# Mutations in a minibinder against the putative hydrolase J7W16_07575

The target is the bacterial putative metal-dependent hydrolase J7W16_07575.

Target sequence: MDTLRYPIGLFTYNEEESGQLFQVWIDEIKQLPTKLRAAVEGLSEVELDTTYRPQGWTVRQVVHHVADSHMNAYIRFKLALTEENPTIKPYDEGEWAQLADSKLDIDISLKLLEALHARWSILIESLTEEDLQKVFSHPEHMSTITLRESVANYAWHGKHHTAHITERFKRIG

Starting binder sequence: GELTSAELKALAEEIGAILQKYLDPLDKEIISRSIKKKVDEEAGTVTYTFRYMVAEKNGIPPDDDYGIIYVDVIITVR

Predicted structure:
Amino acid sequence: MDTLRYPIGLFTYNEEESGQLFQVWIDEIKQLPTKLRAAVEGLSEVELDTTYRPQGWTVRQVVHHVADSHMNAYIRFKLALTEENPTIKPYDEGEWAQLADSKLDIDISLKLLEALHARWSILIESLTEEDLQKVFSHPEHMSTITLRESVANYAWHGKHHTAHITERFKRIG
Amino acid sequence: GELTSAELKALAEEIGAILQKYLDPLDKEIISRSIKKKVDEEAGTVTYTFRYMVAEKNGIPPDDDYGIIYVDVIITVR
């Protein structure tokens, strides 16, 4: 396993365990903006422009990517809740990370995540079990993903990228 | 019969290792997996679906999007 790329391991999901873990995932999603801000607190511009691993993204790109990824995820949640198995539009993360807004001050995306996760957390907490079984599809293979699994995935995703930053600079105490 | 949680995890690891060997020459990697269970009381069977998300090996791993394919391994036991 590549510990630089996967510092907390791969995302894994076991549906039978999901009921016990669901509240943990909600709490992790709620905490992500605070945890990410803490992870980058005090980093210089040079450190922000340092890659989290050889040939990987810079810390700056990672922060802006989390915002991009979670905006897409939030929209997909709403599409799945309001449409019957909608097909989502994937995006090219590597190309998005090269755009001009990925070079901005990270505080812009940290603030975006705070507002986004406030709305997202309320939405997730409102979902019934029936809602959690609603799905969306990836266009290339039309495989469905439930909202319940998506909650698990994005709880992991926030921690995954936070760990990219903290492991690079060993800022966890 | 039904598999235990430990047996399911061990089986998922074994299947993943086999799948990864086939993916290596294609320059692809497993980036996540899930396990789902369905009981069919009338048939007296239990079906396990092991889903692996597969992406291109490159310098930046994708999240859940571009170029992702799913590989499902379905096992039914009586």
């Amino acid at each position: 396993m590549d510990t630089l790329r996967y510092p907390i391991g791969l995302f894994t999901y076991n549906e039978e365990e999901s009921g016990q873990l669901f509240q943990v995932w909600i709490d992790e999603i709620k905490q992500l903006p605070t945890k990410l801000r803490a992870a980058v607190e005090g980093l210089s511009e040079v450190e922000l422009d340092t890659t989290y691993r050889p040939q990987g993204w810079t810390v700056r790109q990672v922060v802006h990517h989390v915002a991009d990824s979670h905006m897409n995820a939030y929209i997909r949640f709403k599409l799945a809740l309001t449409e019957e198995n909608p097909t989502i539009k994937p995006y090219d993360e590597g190309e998005w990370a090269q755009l001009a807004d990925s070079k901005l001050d990270i505080d812009i995306s940290l603030k975006l995540l705070e507002a986004l996760h406030a709305r997202w957390s309320i939405l997730i907490e409102s979902l019934t079990e029936e809602d959690l079984q609603k799905v969306f599809s990836h266009p290339e293979h039309m495989s469905t993903i439930t909202l319940r699994e998506s909650v698990a995935n994005y709880a992991w995703h926030g921690k995954h990228h936070t760990a990219h930053i903290t492991e690079r600079f060993k800022r966890i105490g | 019969g039904e598999l235990t949680s430990a047996e399911l995890k061990a089986l998922a690891e074994e299947i993943g290792a086999i799948l990864q060997k086939y993916l290596d020459p294609l320059d692809k990697e497993i980036i996540s997996r899930s396990i789902k269970k369905k009981v069919d009381e009338e048939a007296g069977t239990v079906t396990y679906t092991f889903r692996y998300m597969v992406a291109e090996k490159n310098g930046i791993p994708p999240d859940d999007d571009y170029g992702i394919i799913y590989v499902d391994v379905i096992i039914t036991v009586r």

All structures and binding effects described here are computed predictions, not measurements.

## Variant 1: R33K and G59R

In the starting design, our first reference, binder Arg33 in the first strand pairs backbone to backbone with target Phe11 and Tyr13 and rests against Thr12. The backbone of binder loop residue Gly59 hydrogen-bonds to target Arg53.

The mutations are predicted to strengthen binding, and this variant becomes the reference. Lys33 keeps the same contacts. The Arg59 backbone bonds to target Arg5 instead, while binder Ile60 and Pro61 settle against target Gly56 and Trp57. A better-seated loop may explain the gain, though neither mutation is tested alone.

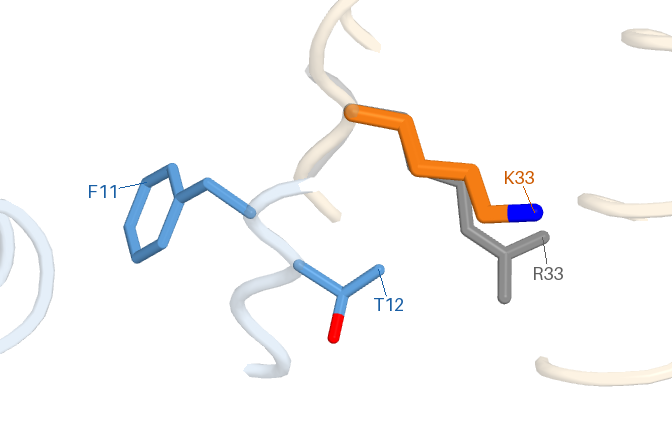
R33K beside target Phe11 and Thr12, with the old side chain gray, the new one orange and target residues blue. Throughout, dashed lines are the polar contacts of just the one model drawn; the text follows the consensus of the predictions, so the two can differ.

## Variant 2: K33D and Y66L

Binder Lys33 pairs with the target strand at Phe11 and Tyr13, and binder Tyr66 lies against target Asp92.

Predicted binding weakens sharply, so the reference stands. No reliable binding arrangement emerges, leaving it unclear whether the charge reversal or the lost aromatic ring is responsible.

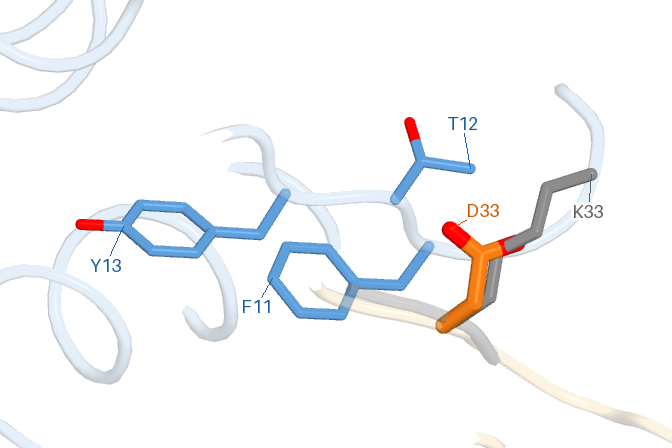
K33D with target Phe11, Thr12 and Tyr13.

## Variant 3: I35A and K36E

Binder Ile35 makes backbone hydrogen bonds with target Tyr13 and Glu15. Binder Lys36 only grazes target Glu15, Thr144 and Glu149.

This pair is predicted to weaken binding greatly and is dropped. The binder cannot be placed with confidence. Alanine may support the strand poorly, and the new glutamate may be repelled by the target's acidic side chains.

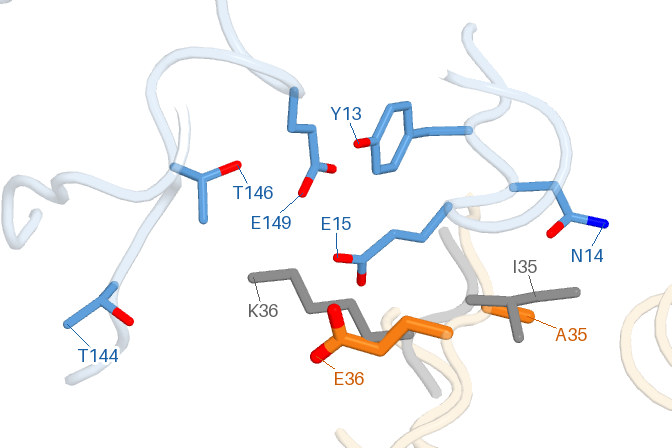
I35A and K36E overlaid on the reference, near target Tyr13, Glu15 and Glu149.

## Variant 4: S32A, K33R and P61E

Binder Ser32 touches target Phe11, binder Lys33 pairs with the target strand, and binder Pro61 rests on target Trp57.

Together the mutations are predicted to strengthen binding, giving a new reference. Ala32 and the restored Arg33 keep their predecessors' contacts. Glu61 stays against target Trp57, hydrogen-bonds to its backbone and to Tyr52, and forms a salt bridge with Arg53. These polar additions are a plausible cause, although their effect is not isolated.

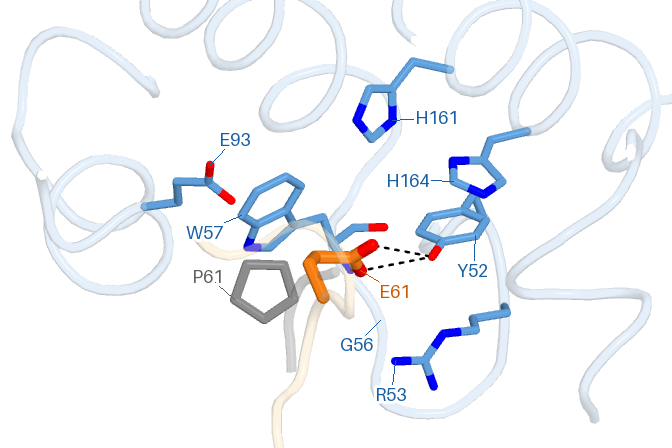
P61E among target Tyr52, Arg53 and Trp57.

## Variant 5: I30T, A32R and I60F

Binder Ile30 lightly brushes target Tyr6 and Leu10, and binder Ala32 sits against target Phe11. The backbone of binder Ile60 bonds to target Arg53.

The prediction is much weaker binding, and the reference is kept. Without a dependable complex, contacts cannot explain why. Arginine or phenylalanine might crowd the interface, or threonine might disturb the binder's own hydrophobic packing.

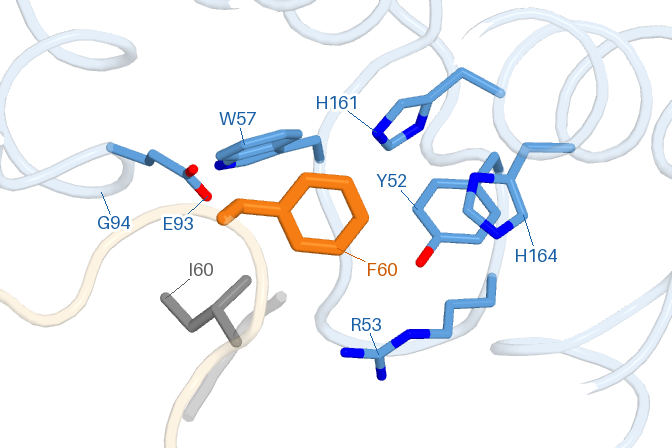
I60F overlaid on the reference, near target Tyr52, Arg53 and Trp57.

## Variant 6: K37N and D64Y

Binder Lys37 forms a salt bridge with target Glu16 and a backbone hydrogen bond to Glu15. Binder Asp64 bonds through its backbone to target Glu93, bringing like charges close.

Predicted binding is essentially unchanged, and neither mutation is retained. Asn37 keeps only the backbone bond, and Tyr64 hardly reaches the target. Lost attraction and relieved repulsion may cancel.

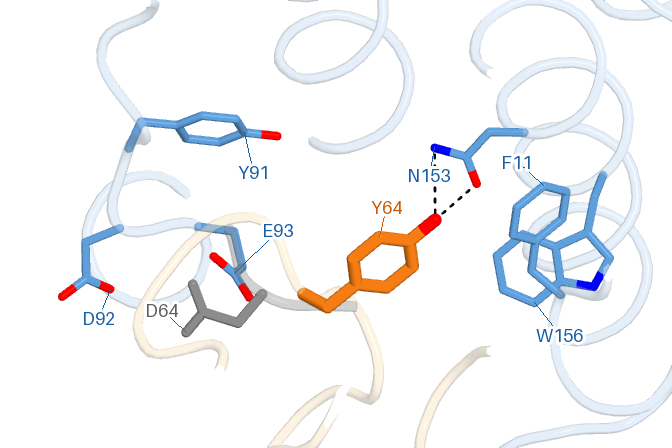
D64Y near target Tyr91, Asp92 and Glu93.

## Variant 7: I60L and D63N

Binder Ile60 meets target Arg53 through its backbone. Binder Asp63 hydrogen-bonds to target His157 and His161 but lies near the negative Glu93.

The variant makes little difference to predicted binding, so the reference stays. Leu60 preserves the backbone bond, while Asn63 trades the histidines for contact with target Trp156. A neutral residue of similar size may offset the lost bonds by easing repulsion.

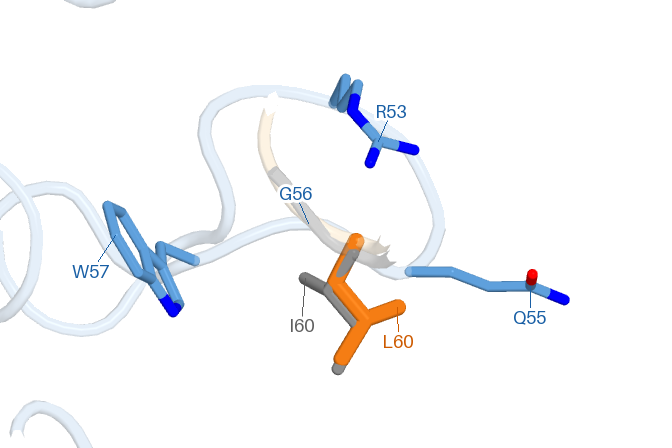
I60L beside target Arg53, Gln55, Gly56 and Trp57.

## Variant 8: I30T and D63L

Binder Ile30 has only marginal contact with target Tyr6 and Leu10, whereas binder Asp63 bonds to target His157 and His161.

These mutations are predicted to weaken binding severely and are discarded. No trustworthy placement results. Leucine probably suits the polar histidine site poorly, but I30T also appears in variant 5, so either mutation could be responsible.

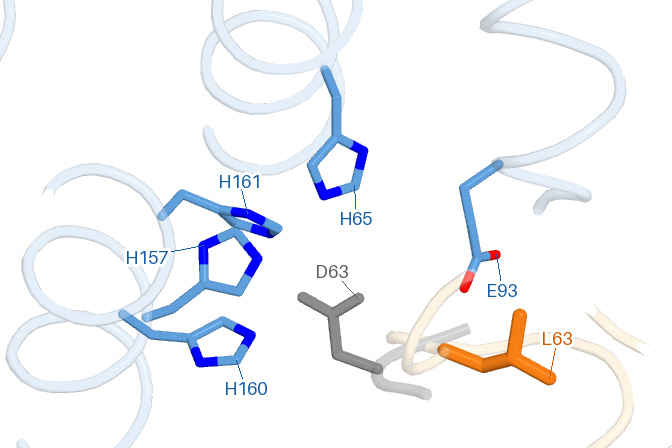
D63L among target His65, Glu93, His157 and His161.

## Variant 9: L3F and D65G

Binder Leu3 scarcely contacts target Glu16. Binder Asp65 forms a salt bridge with target Arg76, lies against Pro90 and Tyr91, and bonds to the Tyr91 backbone.

Modelled binding stays about level, and the reference is unchanged. Phe3 finds no consistent partner. The Gly65 backbone bonds to target Glu93, and binder Asp63 gains a bond to target His65, perhaps compensating for the missing side chain.

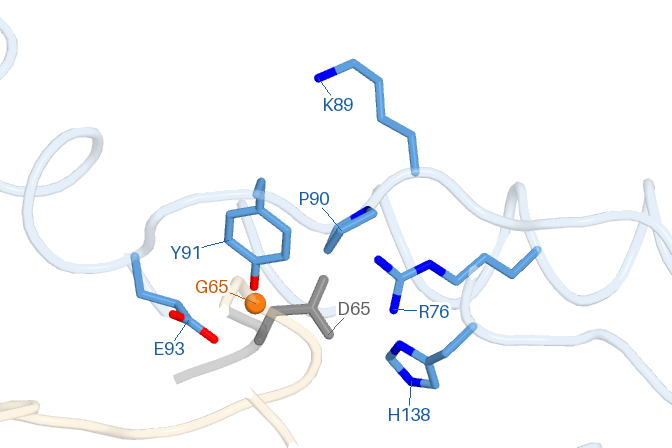
D65G near target Arg76, Pro90, Tyr91 and Glu93.

## Variant 10: I35V and E61F

Binder Ile35 pairs with the target strand and touches its Asn14. Binder Glu61 makes polar contacts with target Tyr52, Arg53 and Trp57.

The pair is predicted to weaken binding and is set aside. Val35 keeps the strand contacts. Phe61 leans on target Trp57 and Gly94, but its ring cannot replace glutamate's hydrogen bonds or salt bridge, which likely contributes to the loss.

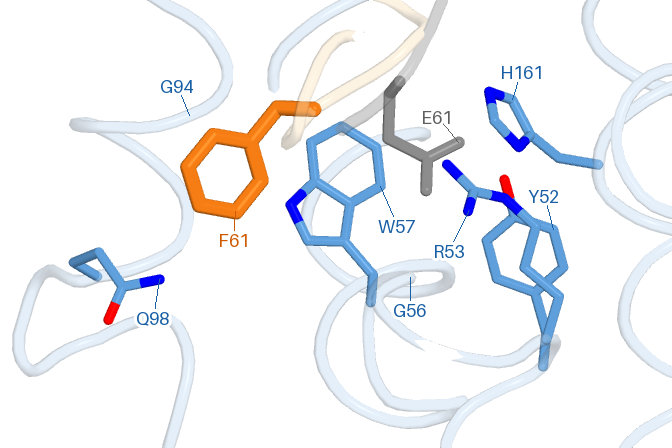
E61F with target Tyr52, Arg53, Trp57 and Gly94.

## Variant 11: S5I and D65Y

Ser5, in the binder's helix, hydrogen-bonds to target Asn14 and Glu17. Binder Asp65 pairs with target Arg76 and touches Pro90 and Tyr91.

Predicted binding strengthens, and the variant takes over as reference. Ile5 lies against target Glu16 and Glu17. Tyr65 nestles among target Arg76, Ile88, Pro90, Phe136, His138 and Ile145, while binder Asp64 inherits the salt bridge. Since the glycine variant changes little, filling this largely hydrophobic pocket plausibly offers more than aspartate does, though Ile5 may also help.

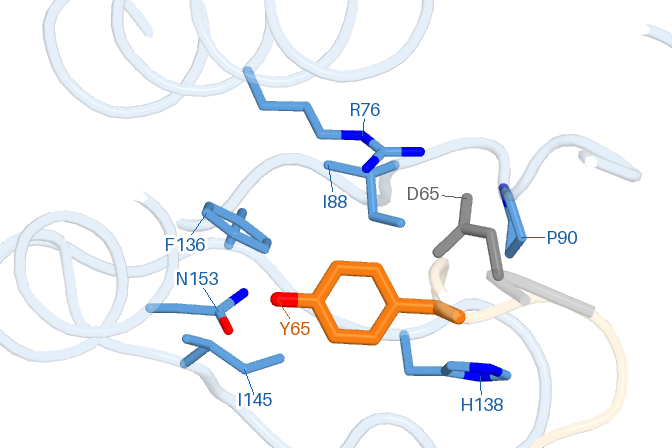
D65Y among target Arg76, Ile88, Pro90, Phe136, His138 and Ile145.

## Variant 12: S34H and D63Y

Binder Ser34 rests on target Tyr13. Binder Asp63 now hydrogen-bonds to target His65, His157 and His161.

Binding is predicted to weaken, so the reference holds. His34 adds a hydrogen bond to target Glu15, but Tyr63 loses the histidines and only skims target Glu93. The ring is probably too bulky for the site aspartate occupies.

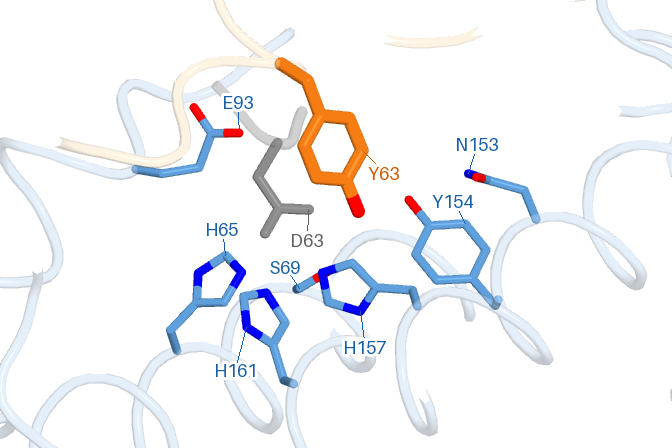
D63Y near target His65, Glu93, His157 and His161.

## Variant 13: I60Q, D63T and Y66M

In the binder loop, Ile60 contacts target Arg53 and Gly56, Asp63 engages the target histidines, and Tyr66 covers target Pro90, Tyr91 and Asp92.

The combination weakens predicted binding and is not kept. Gln60 bonds to target Arg53 and Met66 retains tyrosine's partners, but Thr63 leaves the histidines. That loss may matter here because, unlike Asn63, threonine finds no substitute contact.

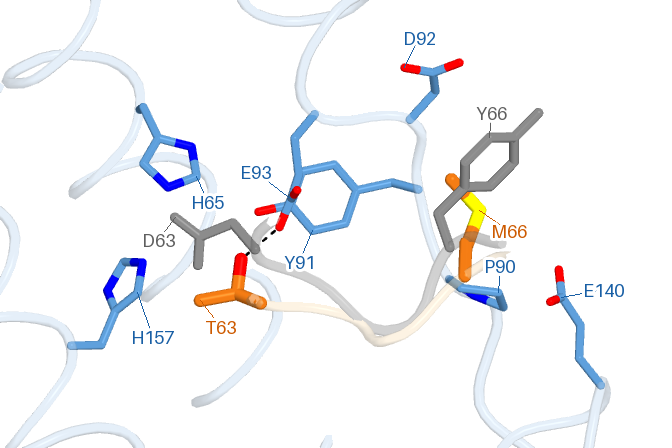
Y66M and D63T with target His65, Pro90, Tyr91, Asp92 and His157.

## Variant 14: I5V and E61K

Binder Ile5 touches target Glu16 and Glu17. Binder Glu61 bonds to target Tyr52, rests on Trp57 and pairs with Arg53.

A large weakening of binding is predicted, and the reference remains. Val5 touches only target Glu17, Lys61 has no stable partner, and neighbouring binder Ile60 loses its contacts too. A positive charge facing target Arg53 likely unseats this part of the loop.

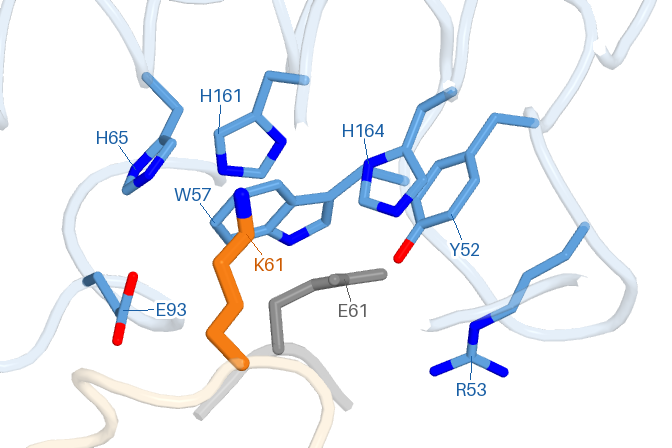
E61K near target Tyr52, Arg53 and Trp57.

## Variant 15: R33N, K37N and Y66R

Binder Arg33 pairs with the target strand, and binder Lys37 forms a salt bridge with target Glu16. Binder Tyr66 lies across target Pro90, Tyr91 and Asp92.

These mutations are predicted to weaken binding and are left behind. Asn33 preserves the pairing, Asn37 replaces the salt bridge with a hydrogen bond, and Arg66 merely brushes target Glu140. Because K37N is tolerated in variant 6, lost packing at position 66 is the likelier cause.

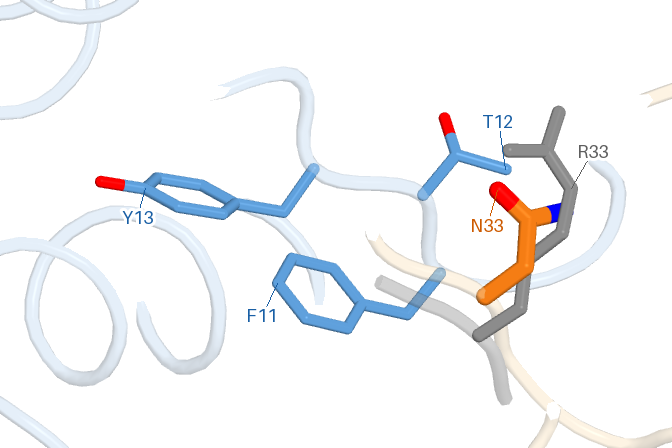
R33N beside target Phe11, Thr12 and Tyr13.

## Variant 16: L8Q, K36S and Y70F

Binder Leu8 just reaches target Glu16. Binder Lys36 touches target Glu15 and forms a salt bridge with Glu149. Tyr70, in the binder's third strand, rests on target His141 and Ser143.

The set is predicted to strengthen binding and becomes the reference. Gln8 hydrogen-bonds to target Asn14 and Glu16, Ser36 stays against target Glu15, and Phe70 extends its packing to target Ile145. The added polar and hydrophobic contacts apparently outweigh the lost salt bridge.

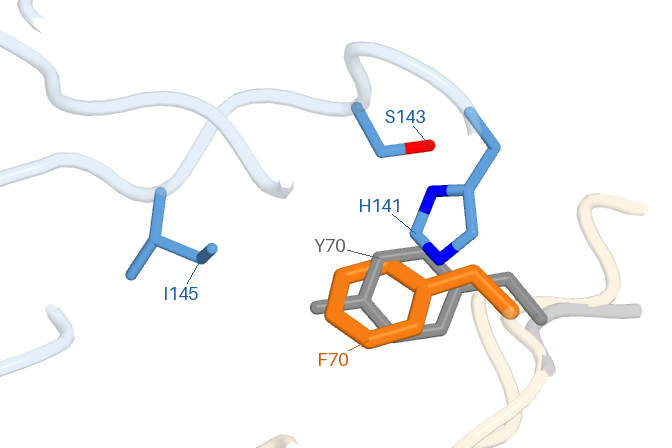
Y70F with target His141, Ser143 and Ile145.

## Variant 17: E29D, S36E and E61R

Binder Glu29 forms a salt bridge with target Arg5, binder Ser36 touches target Glu15, and binder Glu61 engages target Tyr52 and Trp57.

Weaker binding is predicted, leaving the reference in place. The binder shifts: the shorter Asp29 loses its partner, Glu36 sits near the like-charged target Glu15, and Arg61 turns to target Gly94 and Glu95. Its new salt bridge with the latter seems insufficient compensation.

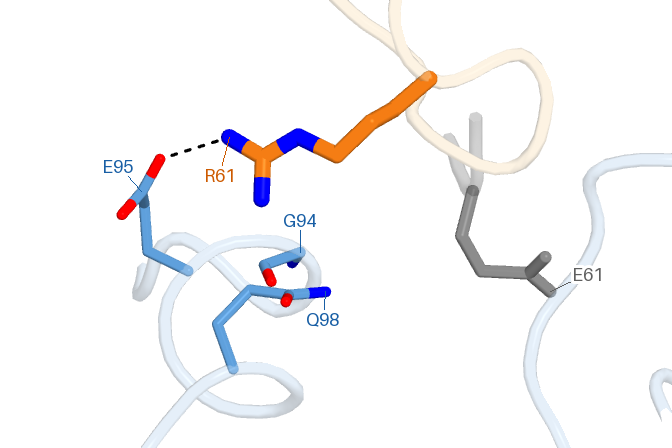
E61R near target Gly94, Glu95 and Gln98, with the reference binder overlaid on the variant's pose.

## Variant 18: I35L and F70N

Binder Ile35 bonds through its backbone to target Tyr13 and Glu15. Binder Phe70 lies against target His141, Ser143 and Ile145.

The pair is predicted to weaken binding and is not adopted. Leu35 maintains the strand contacts, whereas Asn70 offers only a hydrogen bond to target Ser143. Lost aromatic packing is a likely reason, though leucine's lower preference for strands could contribute.

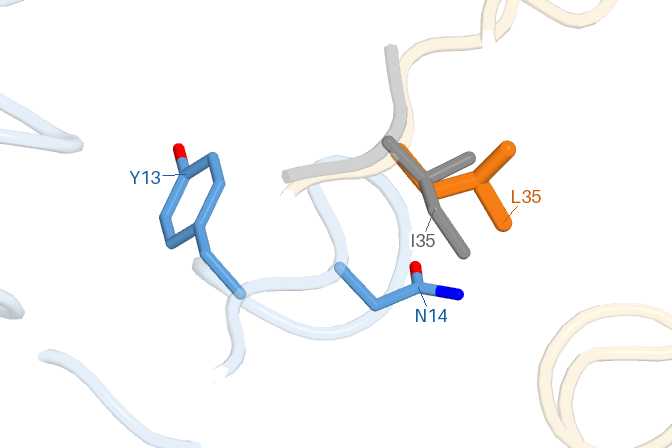
I35L beside target Tyr13 and Asn14.

## The resulting design and what the target favors

Variant 16 is the best overall, with far stronger predicted binding than the start. It carries S5I, L8Q, S32A, K36S, G59R, P61E, D65Y and Y70F.

Final binder sequence: GELTIAEQKALAEEIGAILQKYLDPLDKEIIARSISKKVDEEAGTVTYTFRYMVAEKNRIEPDDYYGIIFVDVIITVR

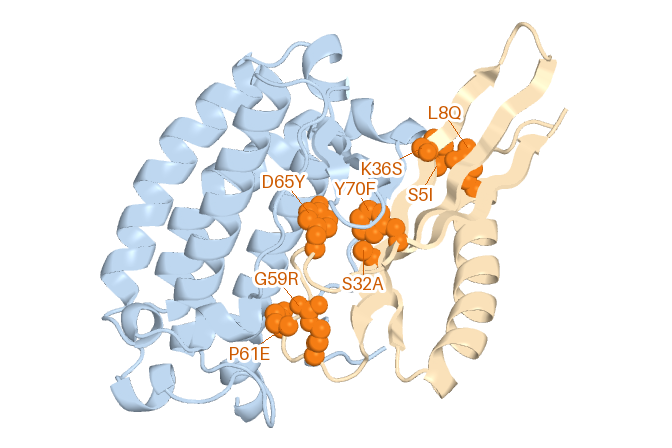
The whole final complex, with the target pale blue, the binder pale orange and side chains that differ from the start as orange spheres.

Because the mutations come in groups, preferences at single positions are inferences. The predictions favor a binder strand whose positions 33 and 35 pair with the target backbone from Phe11 to Glu15, with a small residue at 32 and isoleucine retained at 30 and 35. Around target Glu15, Glu16 and Glu17, they favor neutral or positive partners: binder Ile5, Gln8, Lys9, Ser36 and Lys37.

In the binder loop, they favor glutamate at 61, facing target Tyr52 and Trp57, and aspartate or asparagine at 63, near the target histidines. Aromatic side chains supply the packing: binder Tyr65 in the pocket around target Ile88 and Phe136, binder Tyr66 over target Pro90 to Asp92, and binder Phe70 against target His141 and Ile145.

The predictions disfavor variants with a positive or aromatic residue at 61, leucine, tyrosine or threonine at 63, an acidic residue at 33 or 36, or no aromatic ring at 66 or 70.